# Interface variants of a minibinder for a methylated DNA-protein cysteine methyltransferase

The starting design was a 76-residue minibinder that laid two helices against its target, a methylated DNA-protein cysteine methyltransferase from Bacillota. All structures and binding outcomes described here were computed, not measured.

Target sequence: MLQNKKDMPKVQVITDKRSIEKYGGERMYFAPPVDYDRVMKAVPLGKVITTGQIRDAFAKANHADFTDPITAGIFVSIAAWASEQRNDDKTPYWRTLKADGELNPKYPGGVGKQKQKLEAEGHTIIQRGRSNVRYYVQNYQDSLYPL

Starting design: HNMTPEEKEKKADEKALKRFYKEFRMGVELVKKIKNRGAINDLLAELYILEEVGKKKGLDKPLKELRKIIKELEAV

This is the structural model for those sequences.
Amino acid sequence: MLQNKKDMPKVQVITDKRSIEKYGGERMYFAPPVDYDRVMKAVPLGKVITTGQIRDAFAKANHADFTDPITAGIFVSIAAWASEQRNDDKTPYWRTLKADGELNPKYPGGVGKQKQKLEAEGHTIIQRGRSNVRYYVQNYQDSLYPL
Amino acid sequence: HNMTPEEKEKKADEKALKRFYKEFRMGVELVKKIKNRGAINDLLAELYILEEVGKKKGLDKPLKELRKIIKELEAV
């Protein structure tokens, strides 16, 4: 039994004070992994999205204050690894970025593979930081796909 | 002798999954705290897929830690 819609509440009222203050409310949407995968599949060649965009779209559509950021990051990364298992029905996961257009080091092949795939689609990848170097899509906001 | 493309990819995959571990622990604890059985089952379903990926790619160290997480969630 992988999924039972009757047993899965869509919006939960949280009590964690730090989360309520950080996200501006107590109504948290909990999106299933398949919904993240579906959105990621829709991103066309040459466009990108962020995990934050997905979360915002889910919260808005479900009348919640926010979507859980921790499971969002987990489910996005799992969708990427599940795509690598399949021979067809691929998810173009490299087009889904972290905040500020940062590449995700948890994807298959790490940031190096994601960089190669993004460069092949016309994006420029830059580095930031000195001791903890991170990778970003330069001017990623110009290539955002609307959700 | 330089590493083959396959050896480079396996090393990159191992590094990526190790980073994934660190974030998994926070996510697992949050999911256990809210005690949403549907969310736990959805997470388990995806972790079983990731377990199969690790087996196919021969990623023994990441796979061992992933199995610990799976058992923790199954026990909730």

On binder helix 1, Phe20 lay against target Ile74, Ser77, Ile78 and Lys106, while Glu9 and Glu23 formed salt bridges with target Lys113 and Lys106, respectively. Helix 2 ran from target Phe30 to Trp81 and Gln85.

## The central face around target Ile74 and Ile78

A variant with Phe20 to Trp and Leu44 to Lys was built from the starting design and was predicted to be a much stronger binder. Trp20 gave up target Ile78 but hydrogen-bonded to the backbone of target Lys106, which a phenyl ring cannot do. Position 44 had no stable contact either way, suggesting, without proof, that Trp20 mattered more. This variant became the current lead.

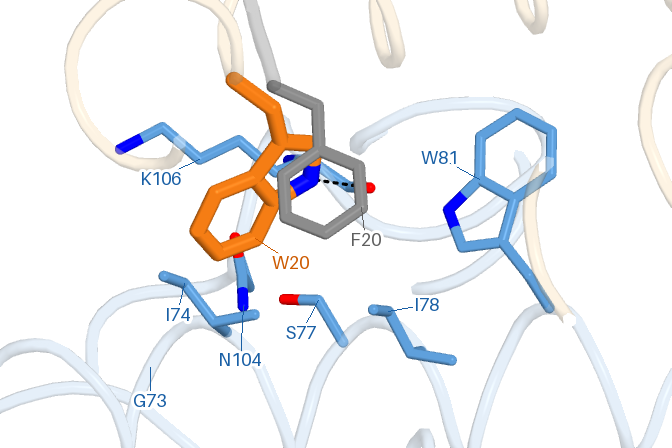
Phe20 to Trp, with the old side chain gray, the new one orange, and target residues including Ile74, Ser77 and Lys106 blue. Only one of the repeated predictions is pictured each time, with dashes for its possible hydrogen bonds; the description keeps to bonds found in a majority of the models.

The next trial combined Glu23 to Leu, Leu43 to Ser and Ile49 to Lys: predicted binding worsened sharply. No reliable pose emerged, so the new contacts were unknown. Losing Glu23's salt bridge to target Lys106 or Leu43's packing against target Ile74 may have contributed.

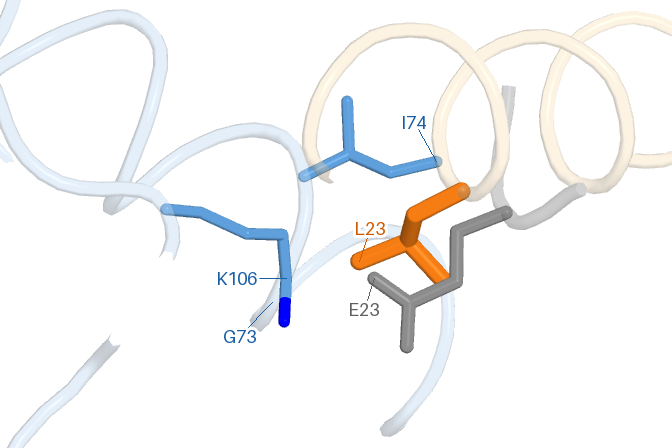
Glu23 to Leu beside target Gly73, Ile74 and Lys106.

With Leu30 to Ile, Glu46 to Arg and Lys56 to Leu, modelled engagement faded greatly. Arg46 left target Phe75 and Ile78 and paired with target Asp37, close to the like-charged Arg86. Ile30 met target Ile70 and Thr71, and Leu56 had no lasting partner. The binder shifted and lost its Trp20 hydrogen bond, changes that may have outweighed the new salt bridge.

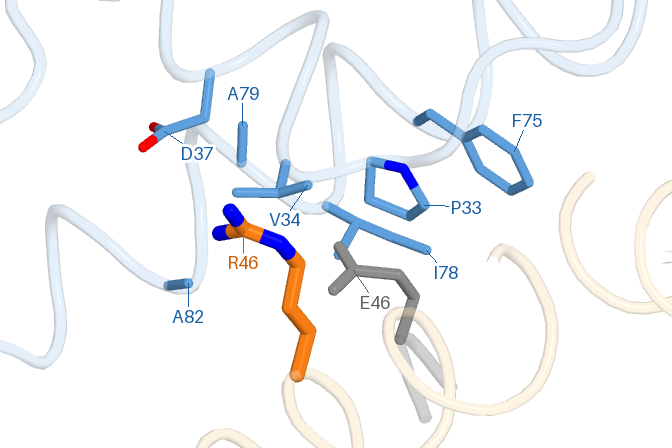
Glu46 to Arg near target Pro33, Asp37, Phe75 and Ile78.

The Glu46 to Ala variant, built from the current lead, was predicted to be a much weaker binder. Ala46 kept target Phe75 and Ile78 but no longer reached Pro33. The Trp20 hydrogen bond again disappeared, so part of the cost may have been indirect.

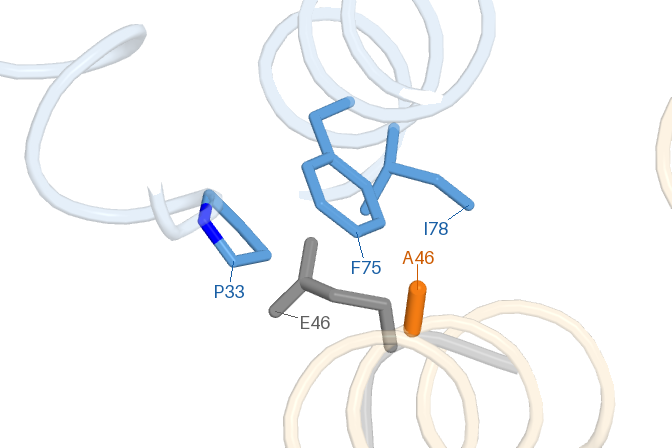
Glu46 to Ala with target Pro33, Phe75 and Ile78.

For Ala12 to Tyr with Glu23 to Tyr, the computed consequence was far worse binding. The complex could not be modelled with confidence. A bulky ring may have fitted poorly where Ala12 had met target Gly109, and Tyr23 lacked the charge to pair with target Lys106.

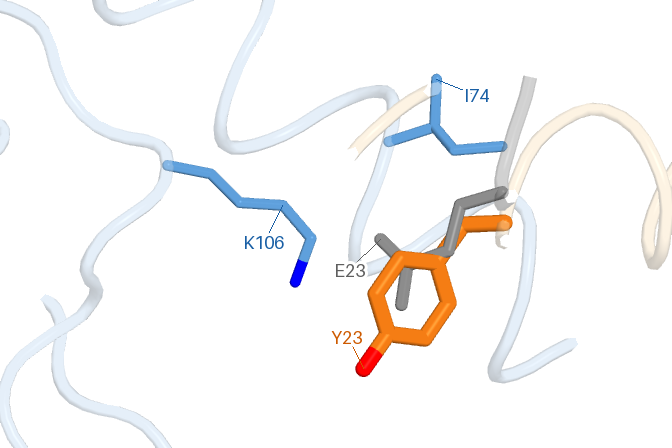
Glu23 to Tyr beside target Ile74 and Lys106.

With Arg19 to Ile, Trp20 to Leu and Glu46 to Ala, predicted engagement intensified. Ile19 added target Lys106 to the existing Pro105 contact. Leu20 kept target Ser77 and Lys106, without Ile74 or the hydrogen bond, and binder Asn36 gained a hydrogen bond to target Gln12. Ala46 again lost target Pro33, so its earlier cost apparently depended on the residues at binder positions 19 and 20. This variant became the current lead.

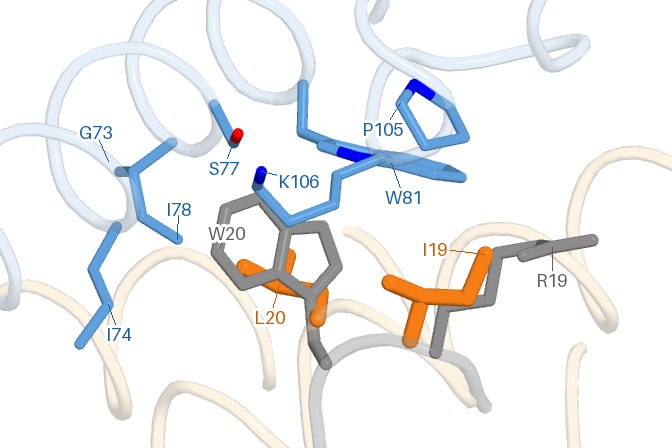
Trp20 to Leu and Arg19 to Ile near target Ser77, Pro105 and Lys106.

## The flanks at target Ile70 and Trp81

Built on that lead, the Gly27 to Lys variant was a much weaker binder in the prediction. Gly27 had only grazed target Ile70 and Ile74. Lys27 lay against Ile70, while binder Met26 lost that residue and binder Leu30 lost target Phe30. The long, charged side chain probably crowded its hydrophobic neighbors off the surface.

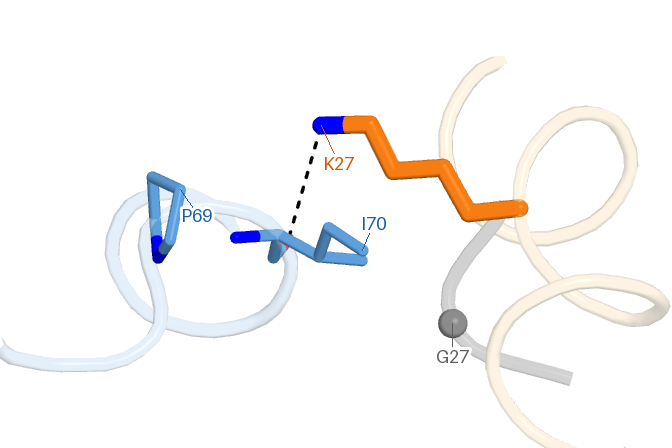
Gly27 to Lys near target Pro69 and Ile70, with the old binder laid onto the new pose.

Glu9 to Ala, Ile19 to Lys and Leu50 to Ile were tried together: predicted binding held. Ile50 preserved the packing against target Ile78 and Trp81, whereas Lys19 kept only target Pro105. Ala9 gave up the salt bridge to target Lys113, which appeared dispensable here. The current lead was retained.

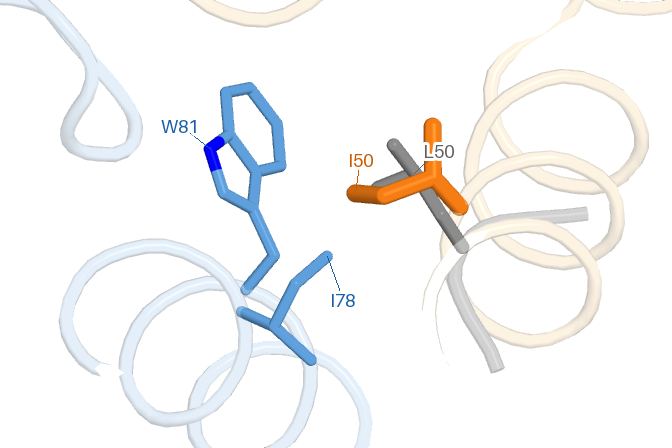
Leu50 to Ile against target Ile78 and Trp81.

After Leu30 to Lys, Ala46 to Gln and Val53 to Asn, computed engagement fell steeply. Lys30 exchanged target Phe30 and Ile70 for Met28 and a salt bridge to Asp68. Gln46 traded target Phe75 for Pro33, and Asn53 lost target Trp81. The polar replacements together probably sacrificed too much hydrophobic packing.

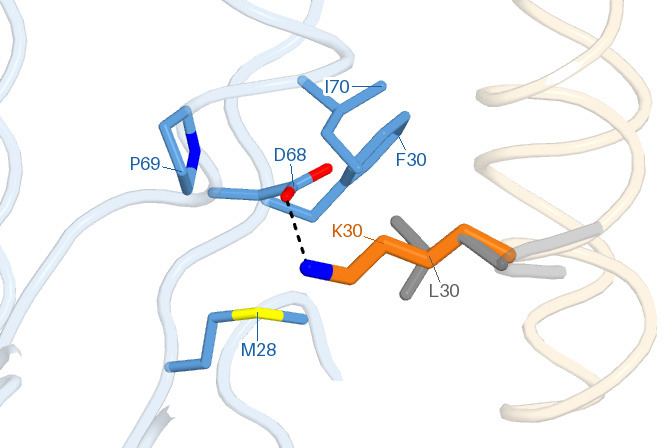
Leu30 to Lys among target Met28, Phe30, Asp68 and Ile70.

The Gly54 to Ile variant was made from the current lead and was predicted to be the stronger binder. Gly54 had no persistent contact, whereas Ile54 reached target Trp81. The gain plausibly came from covering more of the indole ring, and replacing a flexible glycine may also have steadied helix 2. This variant became the current lead.

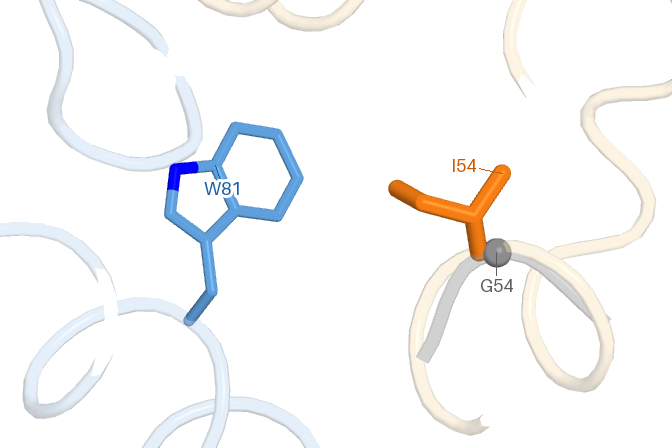
Gly54 to Ile beside target Trp81.

## The surface from target Phe30 to Phe75

The reversal Ala46 to Glu was examined next: modelled binding held, and the lead was unchanged. Glu46 regained target Pro33, but binder Asp42 lost target Pro32 and binder Ile49 lost target Ile78. In this background the exchange appeared roughly even.

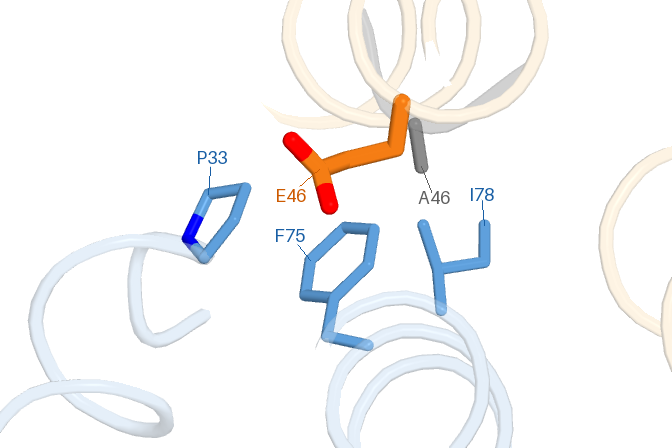
Ala46 to Glu with target Pro33, Phe75 and Ile78.

With Ala12 to Lys, Leu30 to Met and Ile34 to Tyr, predicted engagement remained steady. Lys12 still met target Gly109, and Met30 kept target Phe30 but not Ile70. Tyr34 left target Phe30 for Ile14 and a hydrogen bond to the Thr15 backbone. Gains seemingly offset losses, and none of the mutations was kept.

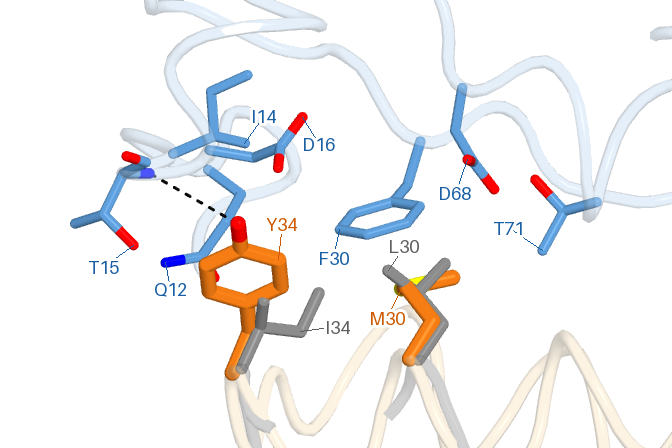
Ile34 to Tyr and Leu30 to Met near target Gln12, Ile14, Thr15 and Phe30.

The Glu23 to Trp variant was predicted to bind neither more strongly nor more weakly than the current lead, which stayed. Trp23 lost the salt bridge to target Lys106 but kept the surrounding packing and added target Ile70. The broader nonpolar contact may have compensated for the missing charge.

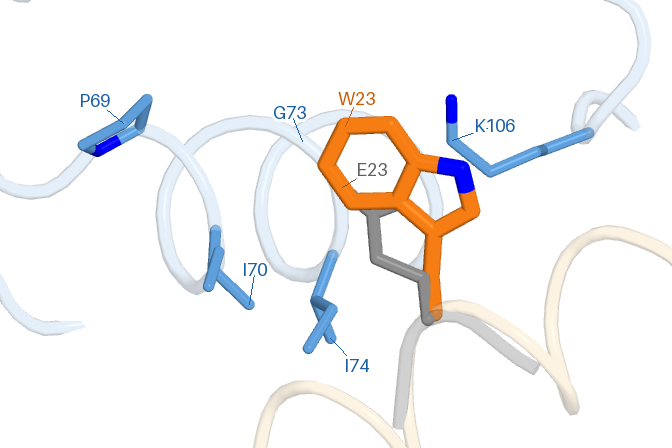
Glu23 to Trp among target Ile70, Gly73, Ile74 and Lys106.

For Met26 to Arg, computed binding held and the lead was retained. Arg26 touched target Ile70 as methionine had, presumably through its aliphatic stem. Binder Glu23 lost its salt bridge, while binder Asp42 gained one with target Lys10.

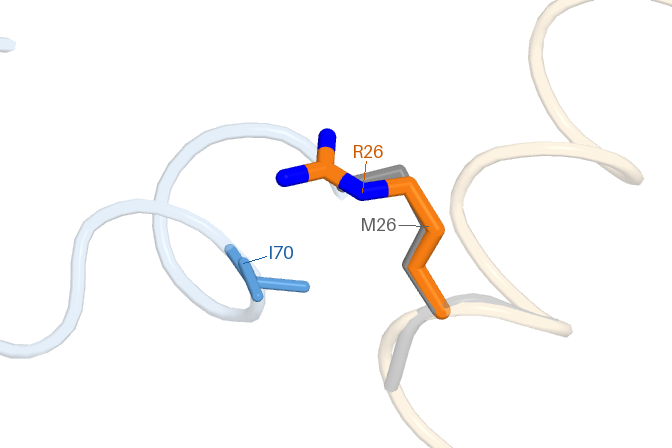
Met26 to Arg against target Ile70.

Under Lys10 to Arg, Leu30 to Phe and Val53 to Ile, modelled engagement stayed level. Binder position 10 remained off the interface. The new ring at position 30 added target Met28 and Asp68, and Ile53 added target Ala82. Lost packing by binder Leu20 and Met26 may have cancelled these gains, and the variant was not carried forward.

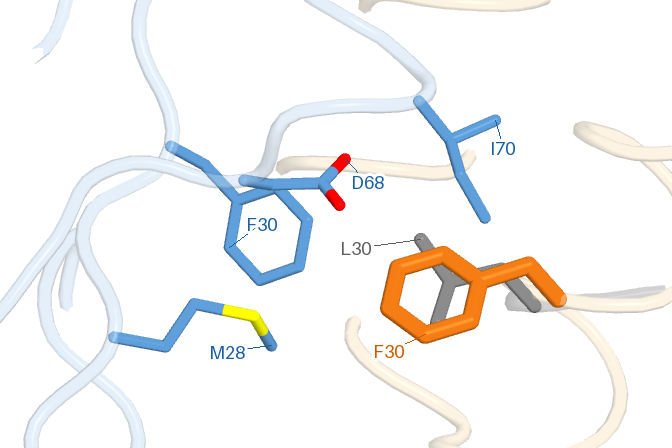
Binder Leu30 to Phe among target Met28, Phe30, Asp68 and Ile70.

## Binder helix 2 and the connecting loop

A variant with Glu9 to Ile, Ala46 to Phe and Val53 to Ile was built from the current lead and was predicted to be a much weaker binder. Ile9 lost the salt bridge to target Lys113, Phe46 traded target Phe75 for Pro33, and Ile53 again added target Ala82. Because Ile53 and the loss of that bridge had each been tolerated in other combinations, the bulky Phe46 was the likeliest cause, although it was not tested alone.

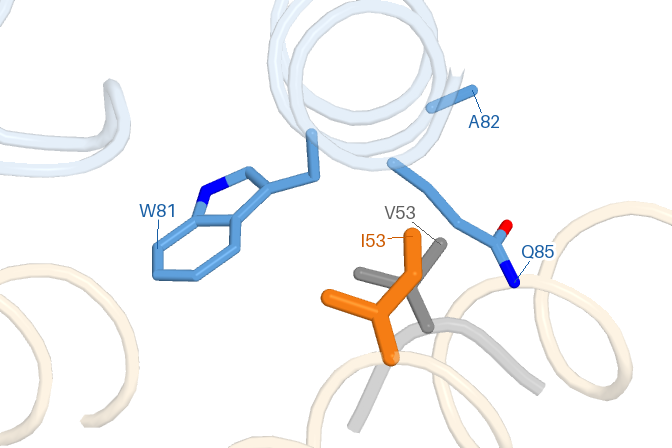
Val53 to Ile beside target Trp81, Ala82 and Gln85.

Another trial paired Phe24 to Leu with Ala39 to Phe: predicted binding held, leaving the lead in place. Leu24 kept target Ile74 but lost Ile78. Phe39 added target Lys10 and Gln12, while binder Ile34 and Asn36 lost target Phe30, suggesting that packing was merely redistributed.

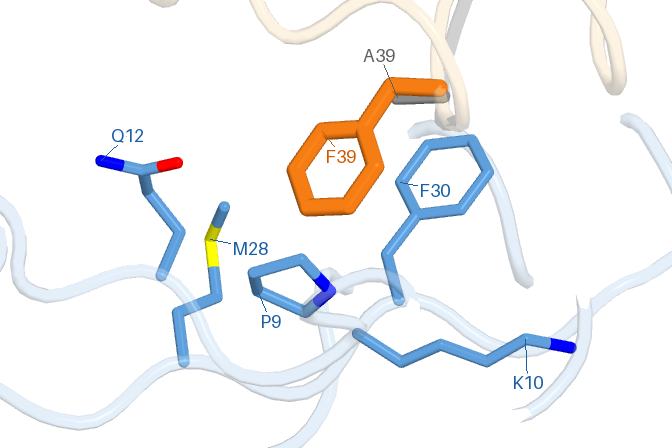
Ala39 to Phe near target Lys10, Gln12 and Phe30.

With Phe24 to Ile and Asp42 to His, computed engagement remained steady, and neither mutation was kept. Ile24 also fell short of target Ile78. His42 retained target Pro32, Pro33 and Phe75 and added Phe30 and Ala31, perhaps making up the difference.

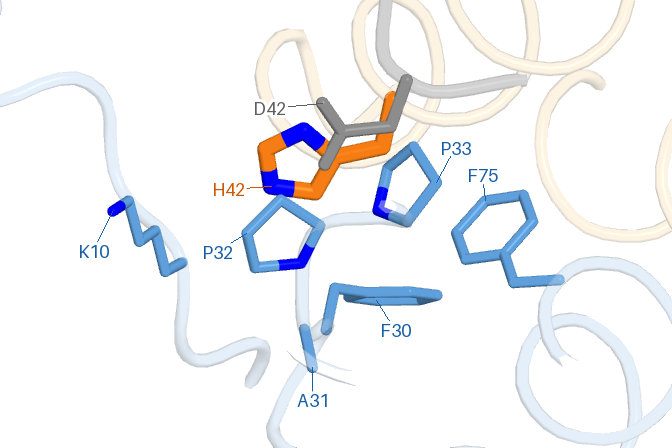
Asp42 to His along target Phe30, Ala31, Pro32, Pro33 and Phe75.

The variant with Asp13 to Lys, Asn36 to Thr and Leu50 to Thr was predicted to be a much weaker binder than the current lead. Lys13 lost the hydrogen bond to the backbone of target Gly109, and Thr36 lost those to target Pro9 and Gln12. The smaller, polar Thr50 left target Trp81 and only brushed Ile78. Any of these losses could have contributed.

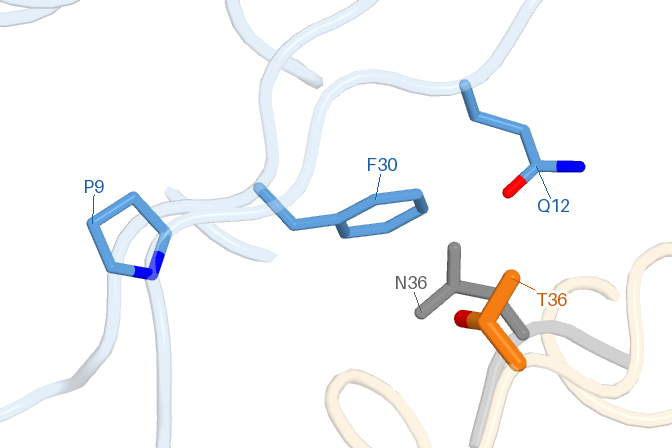
Asn36 to Thr near target Pro9, Gln12 and Phe30.

## The whole interface

The best design carried Arg19 to Ile, Phe20 to Leu, Leu44 to Lys, Glu46 to Ala and Gly54 to Ile. It was predicted to bind far better than the starting design, with a confidently modelled interface.

Final design: HNMTPEEKEKKADEKALKILYKEFRMGVELVKKIKNRGAINDLKAALYILEEVIKKKGLDKPLKELRKIIKELEAV

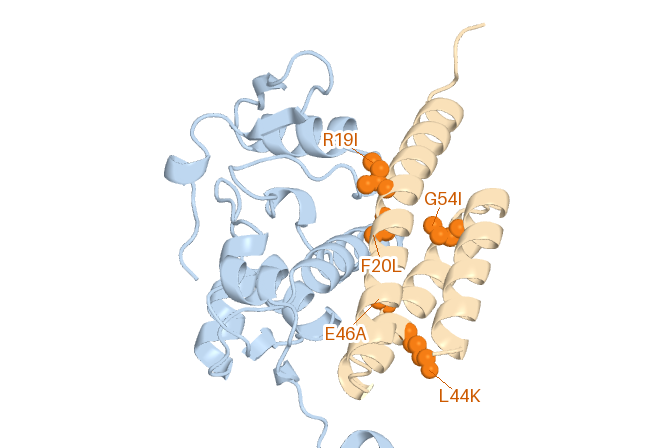
The final complex, with the target pale blue, the binder pale orange, and side chains differing from the start as orange spheres.

The predictions favored hydrophobic cover of the target from Ile70 to Trp81. Binder Leu17, Leu50, Val53 and Ile54 gathered around Trp81, with Ile54 the only improvement shown in isolation. Binder Ile19 and Leu20 lay against target Lys106, while Phe24, Leu30 and Leu43 covered the target's Ile70, Ile74 and Ile78. Positions 24 and 30 accepted several nonpolar side chains, and position 46 accepted Ala or Glu once Ile19 and Leu20 were present.

Among the binder's polar contacts, the hydrogen bonds from Asp13 and Asn36 appeared worth preserving, whereas either salt bridge, from Glu9 or Glu23, could be spared. The predictions disfavored Lys in place of Gly27. On the less direct evidence of combined mutations, they also disfavored Arg or Phe at position 46 and polar replacements at the packing positions 30, 43, 50 and 53.